Reshaping a nanobody against a ferredoxin-type domain

A cysteine stood in a loop at the binding site, just ahead of a helix bearing a glutamate among its nonpolar side chains. It belonged to the target, a 4Fe-4S ferredoxin-type domain-containing protein from Eubacteriales, and the binder facing it was a nanobody. All structures and changes in binding described here came from computation, not experiment.

Target sequence: MQDYIFATITGQVVFDYERCRQCEGKPCVASCPAGVLKLEGDVPVLAMDAEQVRKGKCTECLACELECHFQGAGGLKIELPIPGLDALMGVK

Starting nanobody: QVQLQESGGGLVQAGGSLRLSCAVSGIHGHPNLNYWYRQAPGKQRELVAIIHINGRAPYADSAKGRFTISRDNTKNTVYLQMDNLKPEDTAVYYCNAYWNHRHYWGQGTQVTVSS

In silico complex, binder last:
């Protein structure tokens, strides 16, 4: 289920908040080197204006998805033009 | 400008090992992401492994337990250690660096695993 989406330069970040509410620690938030995420209650949200993120404040480095994958509940997915990424992360 | 150069490919018998290297030059800083892809004859290019600068490294199912991706930031070099090689691992292996919102590819290195 896709509850929240925000755009980046070449793609988008998609959250499944049902999974995020089950996530202990929310490792995605601390993982971001640009600080674009914060907690709002039990879920991650943008910590800054979405237009800043769309224009490049998010560097598309995958840190948040990787930490979510290895340490979180898998509620965060980055959709970038990287062929085979979804299959490698186990999403298809 | 940005250049990736693979090396370490060759002919090996099944059960053997190879270590691929990918030297990255022409960038300012270090890429946050590096990848290895492979393409067998007549097949589509397959993503094998990713390594993030933070050390996280997911693998394709076909590579788990046999391949290890690593990086040496002092040399701007990415490695793929391939153990227990099988004939189906025969392919051209390509490295990729994702930097400044762009993908940069090497020219590939041939790996051939004989039965």
């Amino acid at each position: 289920m896709q509850d929240y989406i925000f755009a980046t330069i070449t793609g988008q970040v998609v959250f499944d908040y049902e999974r995020c509410r089950q996530c202990e620690g929310k490792p995605c938030v601390a993982s971001c080197p640009a600080g674009v995420l914060k907690l709002e209650g039990d879920v991650p949200v943008l910590a800054m204006d979405a237009e800043q993120v769309r224009k490049g404040k998010c560097t598309e480095c995958l840190a948040c998805e990787l930490e979510c994958h290895f340490q979180g509940a898998g509620g965060l997915k980055i959709e970038l033009p990287i062929p085979g990424l979804d299959a490698l992360m186990g999403v298809k | 400008q940005v250049q990736l150069q693979e090396s370490g490919g060759g002919l090996v018998q099944a059960g053997g090992s190879l270590r691929l290297s990918c030297a990255v030059s022409g960038i300012h800083g270090h890429p946050n992401l590096n990848y290895w892809y492979r393409q067998a004859p007549g097949k589509q290019r397959e993503l094998v492994a990713i390594i993030h600068i933070n050390g996280r490294a997911p693998y394709a199912d076909s590579a788990k337990g046999r391949f290890t991706i690593s990086r040496d930031n002092t040399k701007n070099t990415v490695y793929l250690q391939m153990d227990n090689l099988k004939p189906e691992d025969t392919a051209v292996y390509y490295c990729n660096a994702y930097w400044n919102h762009r993908h940069y590819w090497g020219q590939g290195t041939q790996v051939t695993v004989s039965s």

Residues are numbered sequentially along each chain, without an antibody numbering scheme. In the starting model, the nanobody's CDR1 loop lay against the target's Cys61, Leu62 and Ile82. CDR2 faced Leu66, Glu67, Phe70, Leu88 and Met89, while CDR3 reached Thr59 and Glu60. Every substitution was made in the nanobody, and each mutant was compared with the parent sequence, meaning the best design up to that point.

The first mutant changed proline 58 to methionine and tyrosine 59 to phenylalanine, both in CDR2, and was predicted to bind better. Pro58 had rested on the target's Leu66, Phe70, Leu88 and Met89. Met58 kept the latter three and reached His69 in place of Leu66, while position 59 only grazed Leu88 before and after. A long, flexible nonpolar chain plausibly suited this patch, but neither substitution could be credited alone. Both entered the parent sequence.

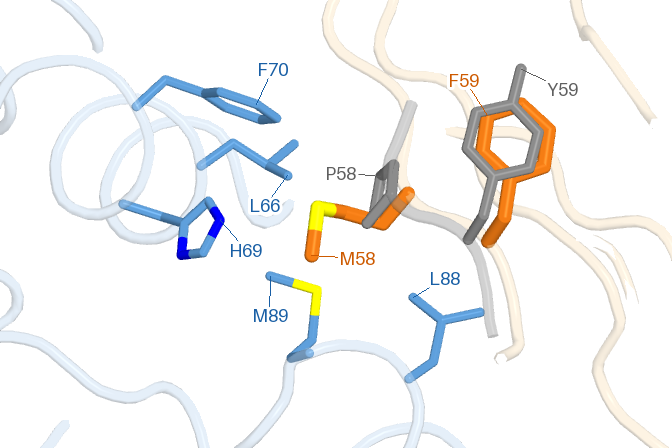
Proline 58 to methionine and tyrosine 59 to phenylalanine, with old side chains in gray, new ones in orange, and the target's Leu66, His69, Phe70, Leu88 and Met89 in blue. In every panel, a dashed line is a polar contact in that particular model; only those that persist from model to model count as bonds in the text.

Changing arginine 56 to histidine in CDR2, while returning phenylalanine 59 to tyrosine, was predicted to impair binding severely. Arg56 had formed a salt bridge with the target's Glu67 and lain against Leu66 and Phe70. The mutant could not be placed reliably on the target. Histidine is shorter and mostly uncharged, so a lost salt bridge was a likely cause, though the paired substitution left some doubt.

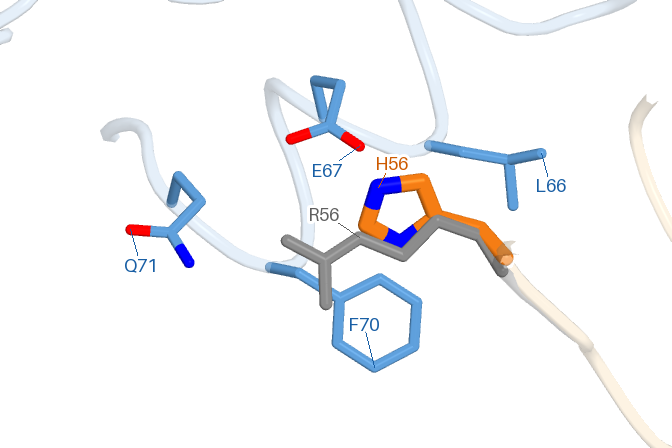
Arginine 56 to histidine, overlaid on the parent's pose beside the target's Leu66, Glu67, Phe70 and Gln71.

With isoleucine 50 changed to valine, the nanobody was predicted to bind far worse. This CDR2 residue had touched the target's Leu88, and the mutant had no dependable bound model. Valine is one carbon shorter and may have left a gap in the nonpolar contact.

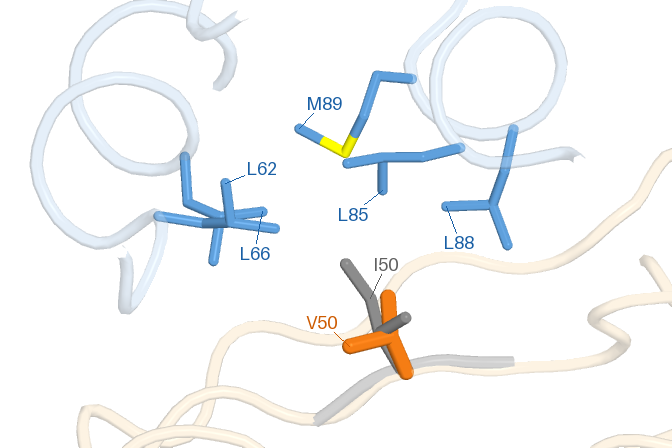
Isoleucine 50 to valine, overlaid on the parent's pose near the target's Leu62, Leu66, Leu85 and Leu88.

In CDR1, leucine 33 to phenylalanine was predicted to impair binding greatly. Leu33 had nestled against the target's Cys61 and Leu62, but no convincing complex emerged for Phe33. The rigid ring may have been too bulky for that space.

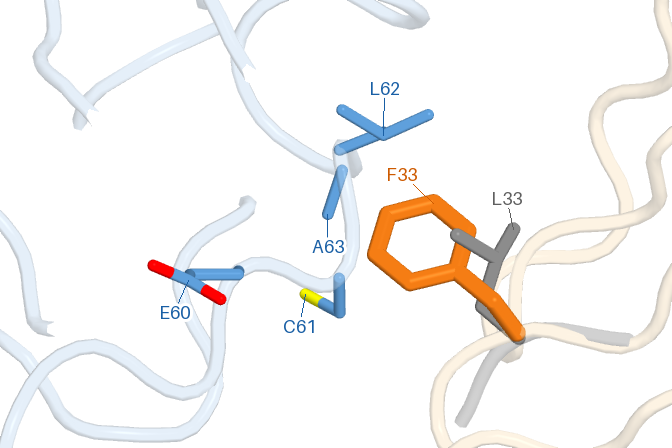
Leucine 33 to phenylalanine, overlaid on the parent's pose by the target's Glu60, Cys61, Leu62 and Ala63.

Isoleucine 50 to leucine was predicted to improve binding. Leu50 met the target's Leu88 just as Ile50 had, so the gain may have come from shape: leucine has the same size but branches farther from the backbone. In CDR3, Tyr98 gained a hydrogen bond to the backbone of the target's Thr59, and His101 moved from the target's Gly56 onto Thr59. This mutant became the parent sequence.

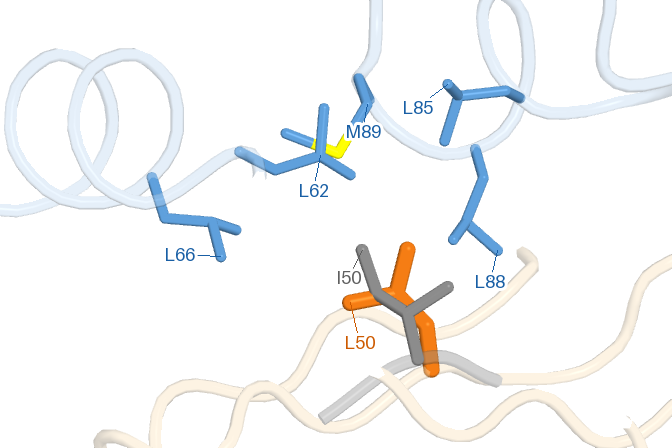
Isoleucine 50 to leucine, with the target's Leu62, Leu66, Leu85, Leu88 and Met89.

Changing asparagine 32 to lysine in CDR1 left predicted binding about the same. Both side chains leaned on the target's Cys61, and the added charge found no partner. The parent sequence kept its asparagine.

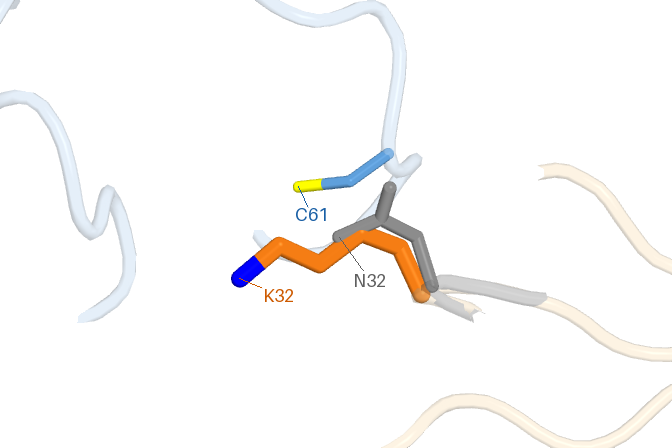
Asparagine 32 to lysine beside the target's Cys61.

A mutant combining leucine 50 to methionine with arginine 56 to asparagine was predicted to bind much worse. With no trustworthy model of the complex, the fate of the contacts with the target's Leu88 and Glu67 was unknown. Neutral asparagine cannot form a salt bridge, which might have sufficed to explain the result, so methionine at position 50 could not be judged separately.

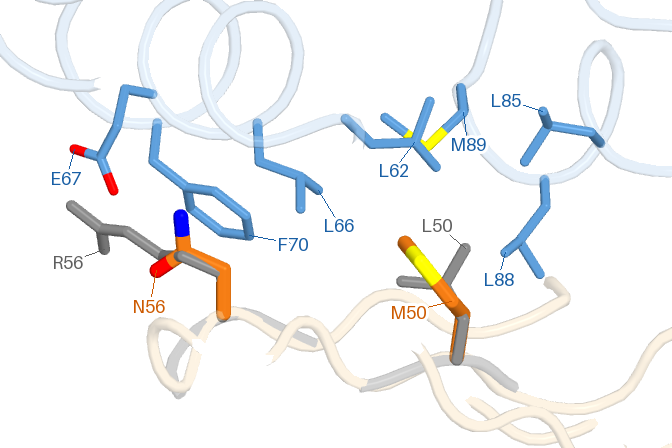
Leucine 50 to methionine and arginine 56 to asparagine, overlaid on the parent's pose near the target's Leu66, Glu67, Phe70 and Leu88.

When asparagine 32 was changed to alanine, the mutant was predicted to bind better. Ala32 only brushed the target's Cys61, where Asn32 had made firmer contact, and nothing new formed elsewhere. The contacts therefore did not explain the gain, although a small side chain may have let the loop settle more easily. Ala32 was carried into the parent sequence.

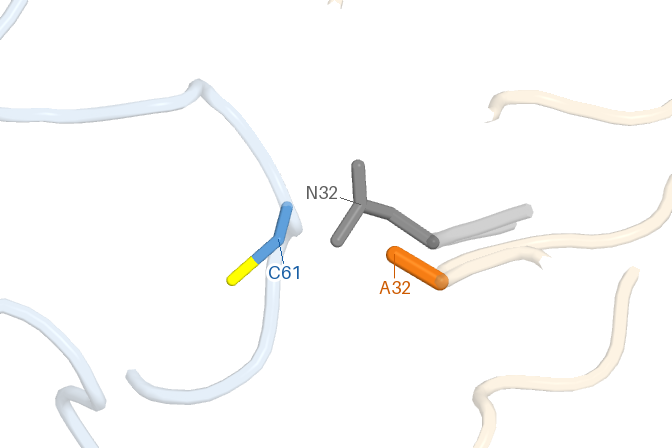
Asparagine 32 to alanine beside the target's Cys61.

Leucine 33 to valine, together with asparagine 54 to leucine in CDR2, was predicted to impair binding. Val33 still touched the target's Cys61 and Leu62, but Leu54 gave up the hydrogen bond from Asn54 to the target's Glu67 and found no lasting contact. The nanobody's His103 gained the target's Ile82, while its Leu47 lost Leu85. The missing hydrogen bond was a reasonable suspect, though the smaller valine may have contributed.

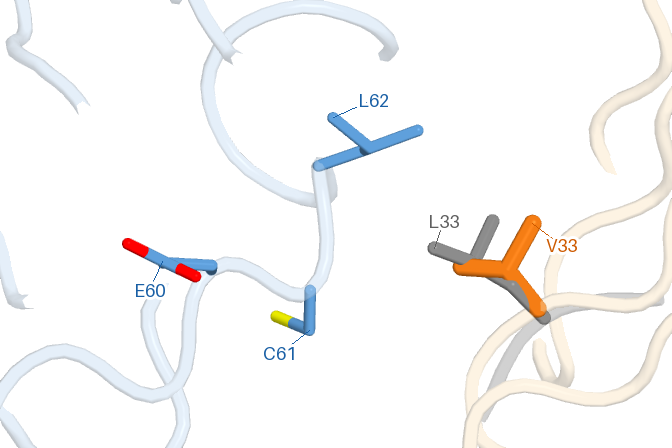
Leucine 33 to valine, with the target's Glu60, Cys61 and Leu62.

On its own, arginine 56 to alanine was predicted to impair binding drastically, and the mutant had no credible position on the target. A methyl group can neither pair with the target's Glu67 nor stretch across Leu66 and Phe70. This single substitution showed how much the predicted complex depended on the arginine, without separating its charge from its length.

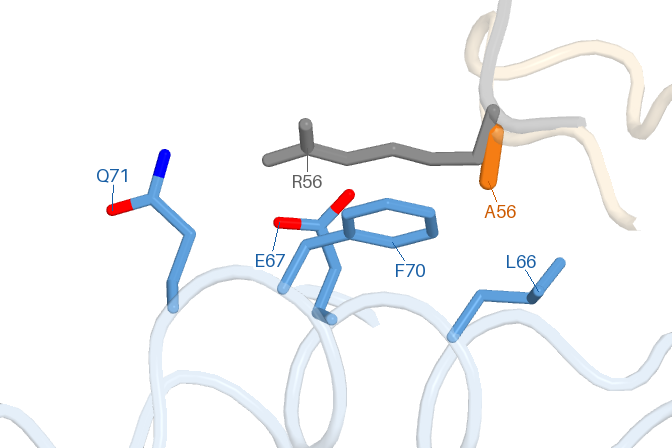
Arginine 56 to alanine, overlaid on the parent's pose facing the target's Leu66, Glu67, Phe70 and Gln71.

The leucine 33 to glutamine mutant was predicted to bind far worse. Yet Gln33 stayed against the target's Cys61 and Leu62 and added hydrogen bonds to the backbone of Glu60 and Cys61. Elsewhere, the nanobody's Met58 lost a contact with the target's Leu66, which it had regained in the parent's model. Burying an amide means stripping away its water, and the new bonds may not have repaid that cost.

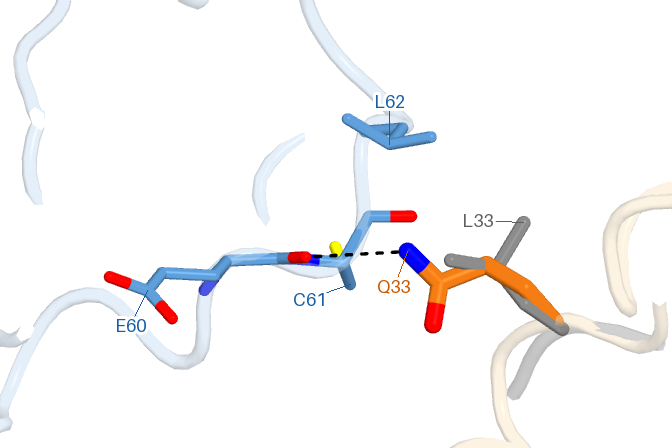
Leucine 33 to glutamine, with the target's Glu60, Cys61 and Leu62.

Methionine 58 to threonine was predicted to impair binding heavily. Met58 had spanned the target's Leu66, His69, Phe70, Leu88 and Met89, whereas the mutant gave no reliable complex. Threonine is short and carries a hydroxyl. Since the compact but nonpolar proline had been workable here, polarity may have mattered as well as lost reach.

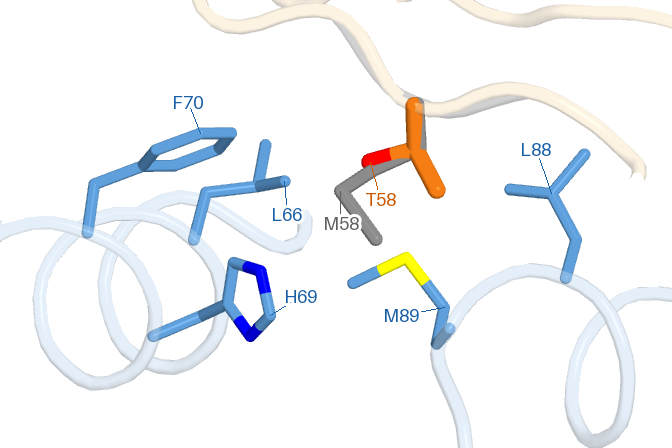
Methionine 58 to threonine, overlaid on the parent's pose among the target's Leu66, His69, Phe70, Leu88 and Met89.

Two CDR2 substitutions, histidine 52 to asparagine and asparagine 54 to leucine, were together predicted to impair binding. His52 had hydrogen-bonded to the backbone of the target's Cys61 and touched Ala63 and Leu66, of which Asn52 kept only Leu66. Leu54 traded the bond to Glu67 for contact with the target's Ser31 and Ala63. Further contacts shifted around Cys61 and in CDR3, but apparently did not compensate for the lost CDR2 bonds. The blame could not be divided between the substitutions.

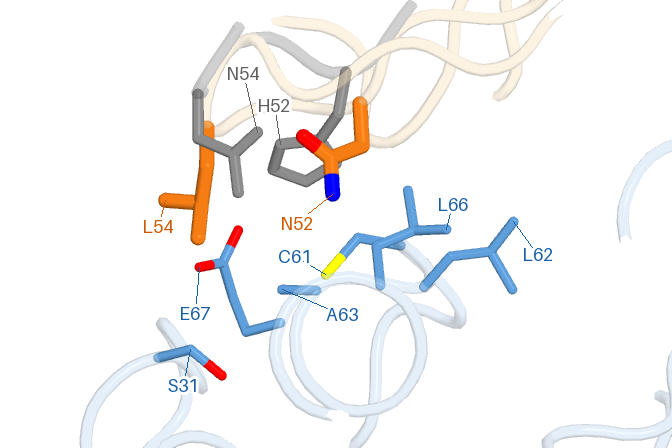
Histidine 52 to asparagine and asparagine 54 to leucine, with the target's Ser31, Cys61, Ala63, Leu66 and Glu67.

Pairing leucine 33 to phenylalanine with tyrosine 35 to alanine in CDR1 gave a mutant predicted to bind much worse, with no dependable placement. Tyr35 had only skimmed the target's Leu62 and Ile82. Whatever room its removal created did not rescue Phe33, which had already fared poorly alone.

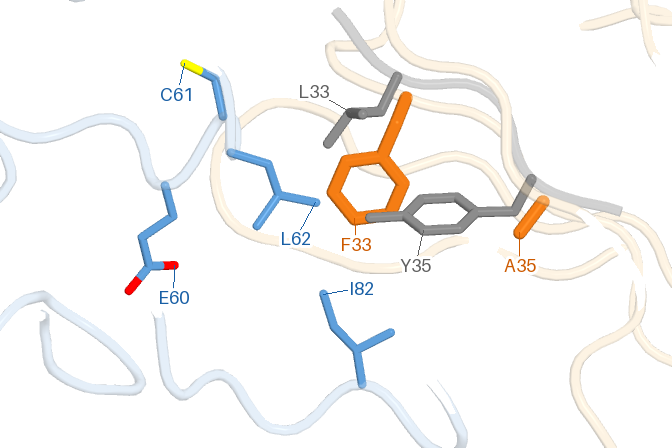
Leucine 33 to phenylalanine and tyrosine 35 to alanine, near the target's Glu60, Cys61, Leu62 and Ile82.

Tyrosine 35 to tryptophan was predicted to impair binding. The larger ring pressed on the target's Leu62, Ile82 and Leu85, and CDR3 gained contacts with the target's Glu60 and Ile9. However, the nanobody's framework residue Leu47 lost the target's Gly84 and Leu85. Tryptophan may have won its contacts by displacing a neighbor.

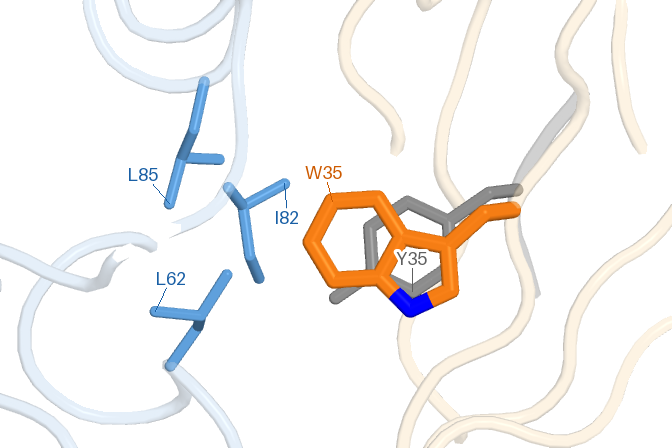
Tyrosine 35 to tryptophan, with the target's Leu62, Ile82 and Leu85.

For histidine 52 to lysine, binding was predicted to be far worse, and no convincing bound model was found. Histidine's flat ring could bond to the backbone of the target's Cys61 while resting on Ala63 and Leu66. A flexible, charged lysine was probably a poor match for that partly nonpolar niche.

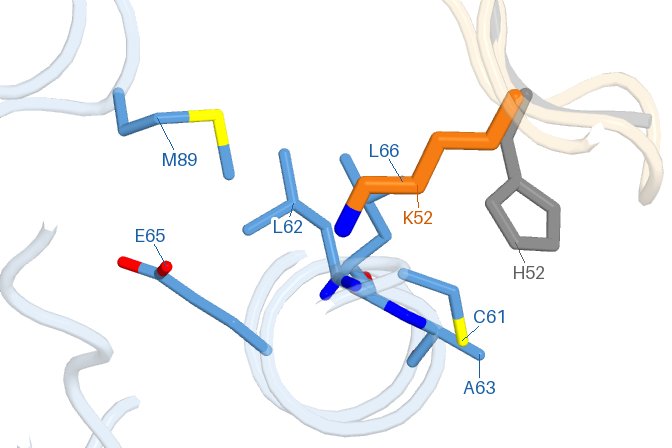
Histidine 52 to lysine, overlaid on the parent's pose near the target's Cys61, Ala63, Glu65 and Leu66.

The arginine 56 to lysine mutant was predicted to bind worse. Lys56 preserved the salt bridge with the target's Glu67 and the contacts with Leu66 and Phe70, although the nanobody's Leu47 slipped off the target's Leu85. Lysine did less harm than alanine, suggesting that a long, positive side chain supplied much of what was needed. Arginine's broad, flat guanidinium group may have supplied the rest.

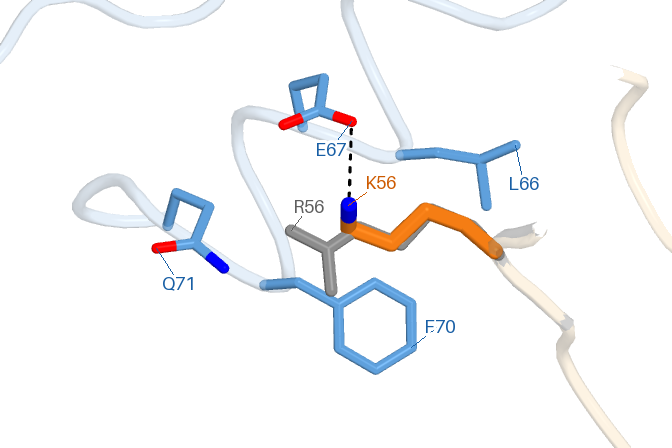
Arginine 56 to lysine, with the target's Leu66, Glu67, Phe70 and Gln71.

Leucine 33 to proline made little difference to predicted binding. Pro33 kept the contacts with the target's Cys61 and Leu62, consistent with a place for a modestly sized nonpolar residue. Elsewhere, gains and losses seemed to cancel: the nanobody's Pro31 reached Cys61, Leu50 replaced Met58 on the target's Leu66, Tyr98 switched its bond from the target's Thr59 to Thr10, and Leu47 lost Leu85. The parent sequence retained leucine.

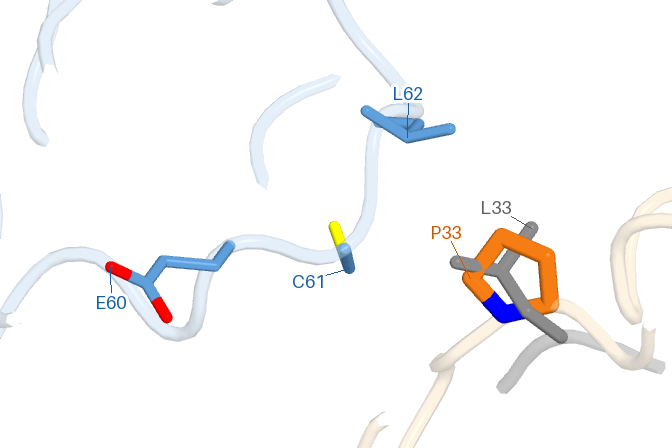
Leucine 33 to proline, with the target's Glu60, Cys61 and Leu62.

Changing tyrosine 35 to valine was predicted to impair binding. Val35 made no lasting contact with the target, and despite small gains elsewhere, the nanobody's Leu33 lost the target's Cys61 and its Leu47 lost Leu85. With both a larger and a smaller replacement faring worse, tyrosine seemed to act as a spacer that held its neighbors in position.

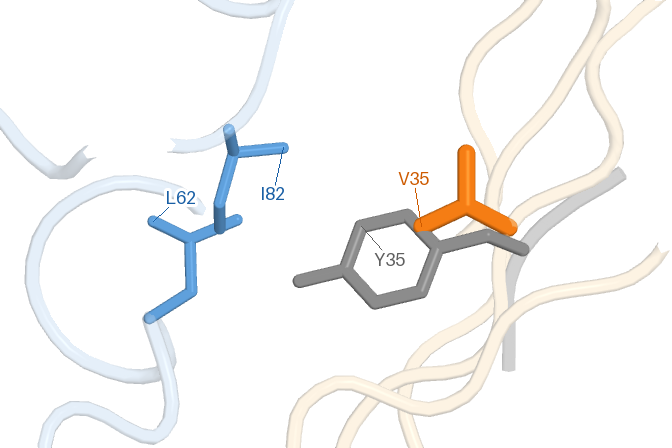
Tyrosine 35 to valine, near the target's Leu62 and Ile82.

The best design overall carried asparagine 32 to alanine, isoleucine 50 to leucine, proline 58 to methionine and tyrosine 59 to phenylalanine. It was predicted to bind far better than the starting nanobody, with moderate confidence in the modelled interface.

Final nanobody: QVQLQESGGGLVQAGGSLRLSCAVSGIHGHPALNYWYRQAPGKQRELVALIHINGRAMFADSAKGRFTISRDNTKNTVYLQMDNLKPEDTAVYYCNAYWNHRHYWGQGTQVTVSS

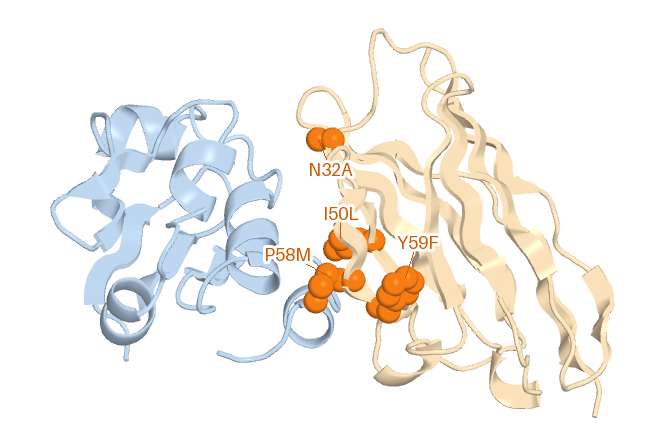
The whole final complex, with the target in pale blue, the nanobody in pale orange and the side chains that differ from the start as orange spheres.

The predictions favored a binder whose CDR2 combined nonpolar coverage with a few precise polar contacts. Arginine was preferred at position 56, pairing with the target's Glu67 and lying across Leu66 and Phe70. Histidine at 52 bonded to the target's Cys61 backbone, and asparagine at 54 to Glu67, although position 54 was never varied alone. The target's nonpolar patch around Phe70, Leu88 and Met89 was best served by leucine at 50 and methionine at 58, the latter introduced alongside phenylalanine at 59.

In CDR1, the predictions favored alanine at 32, leucine or proline at 33 against the target's Cys61 and Leu62, and tyrosine at 35. The nanobody's Tyr37, Leu47, Tyr98 and His101 completed the interface but were not varied. The choices to avoid were a shorter or uncharged residue at 56, valine at 50, threonine at 58, lysine at 52, a bulky ring or polar amide at 33, and a marked change of size at 35. Added contacts alone were no guide, since the predictions favored side chains whose shape and polarity matched the target without unsettling their neighbors.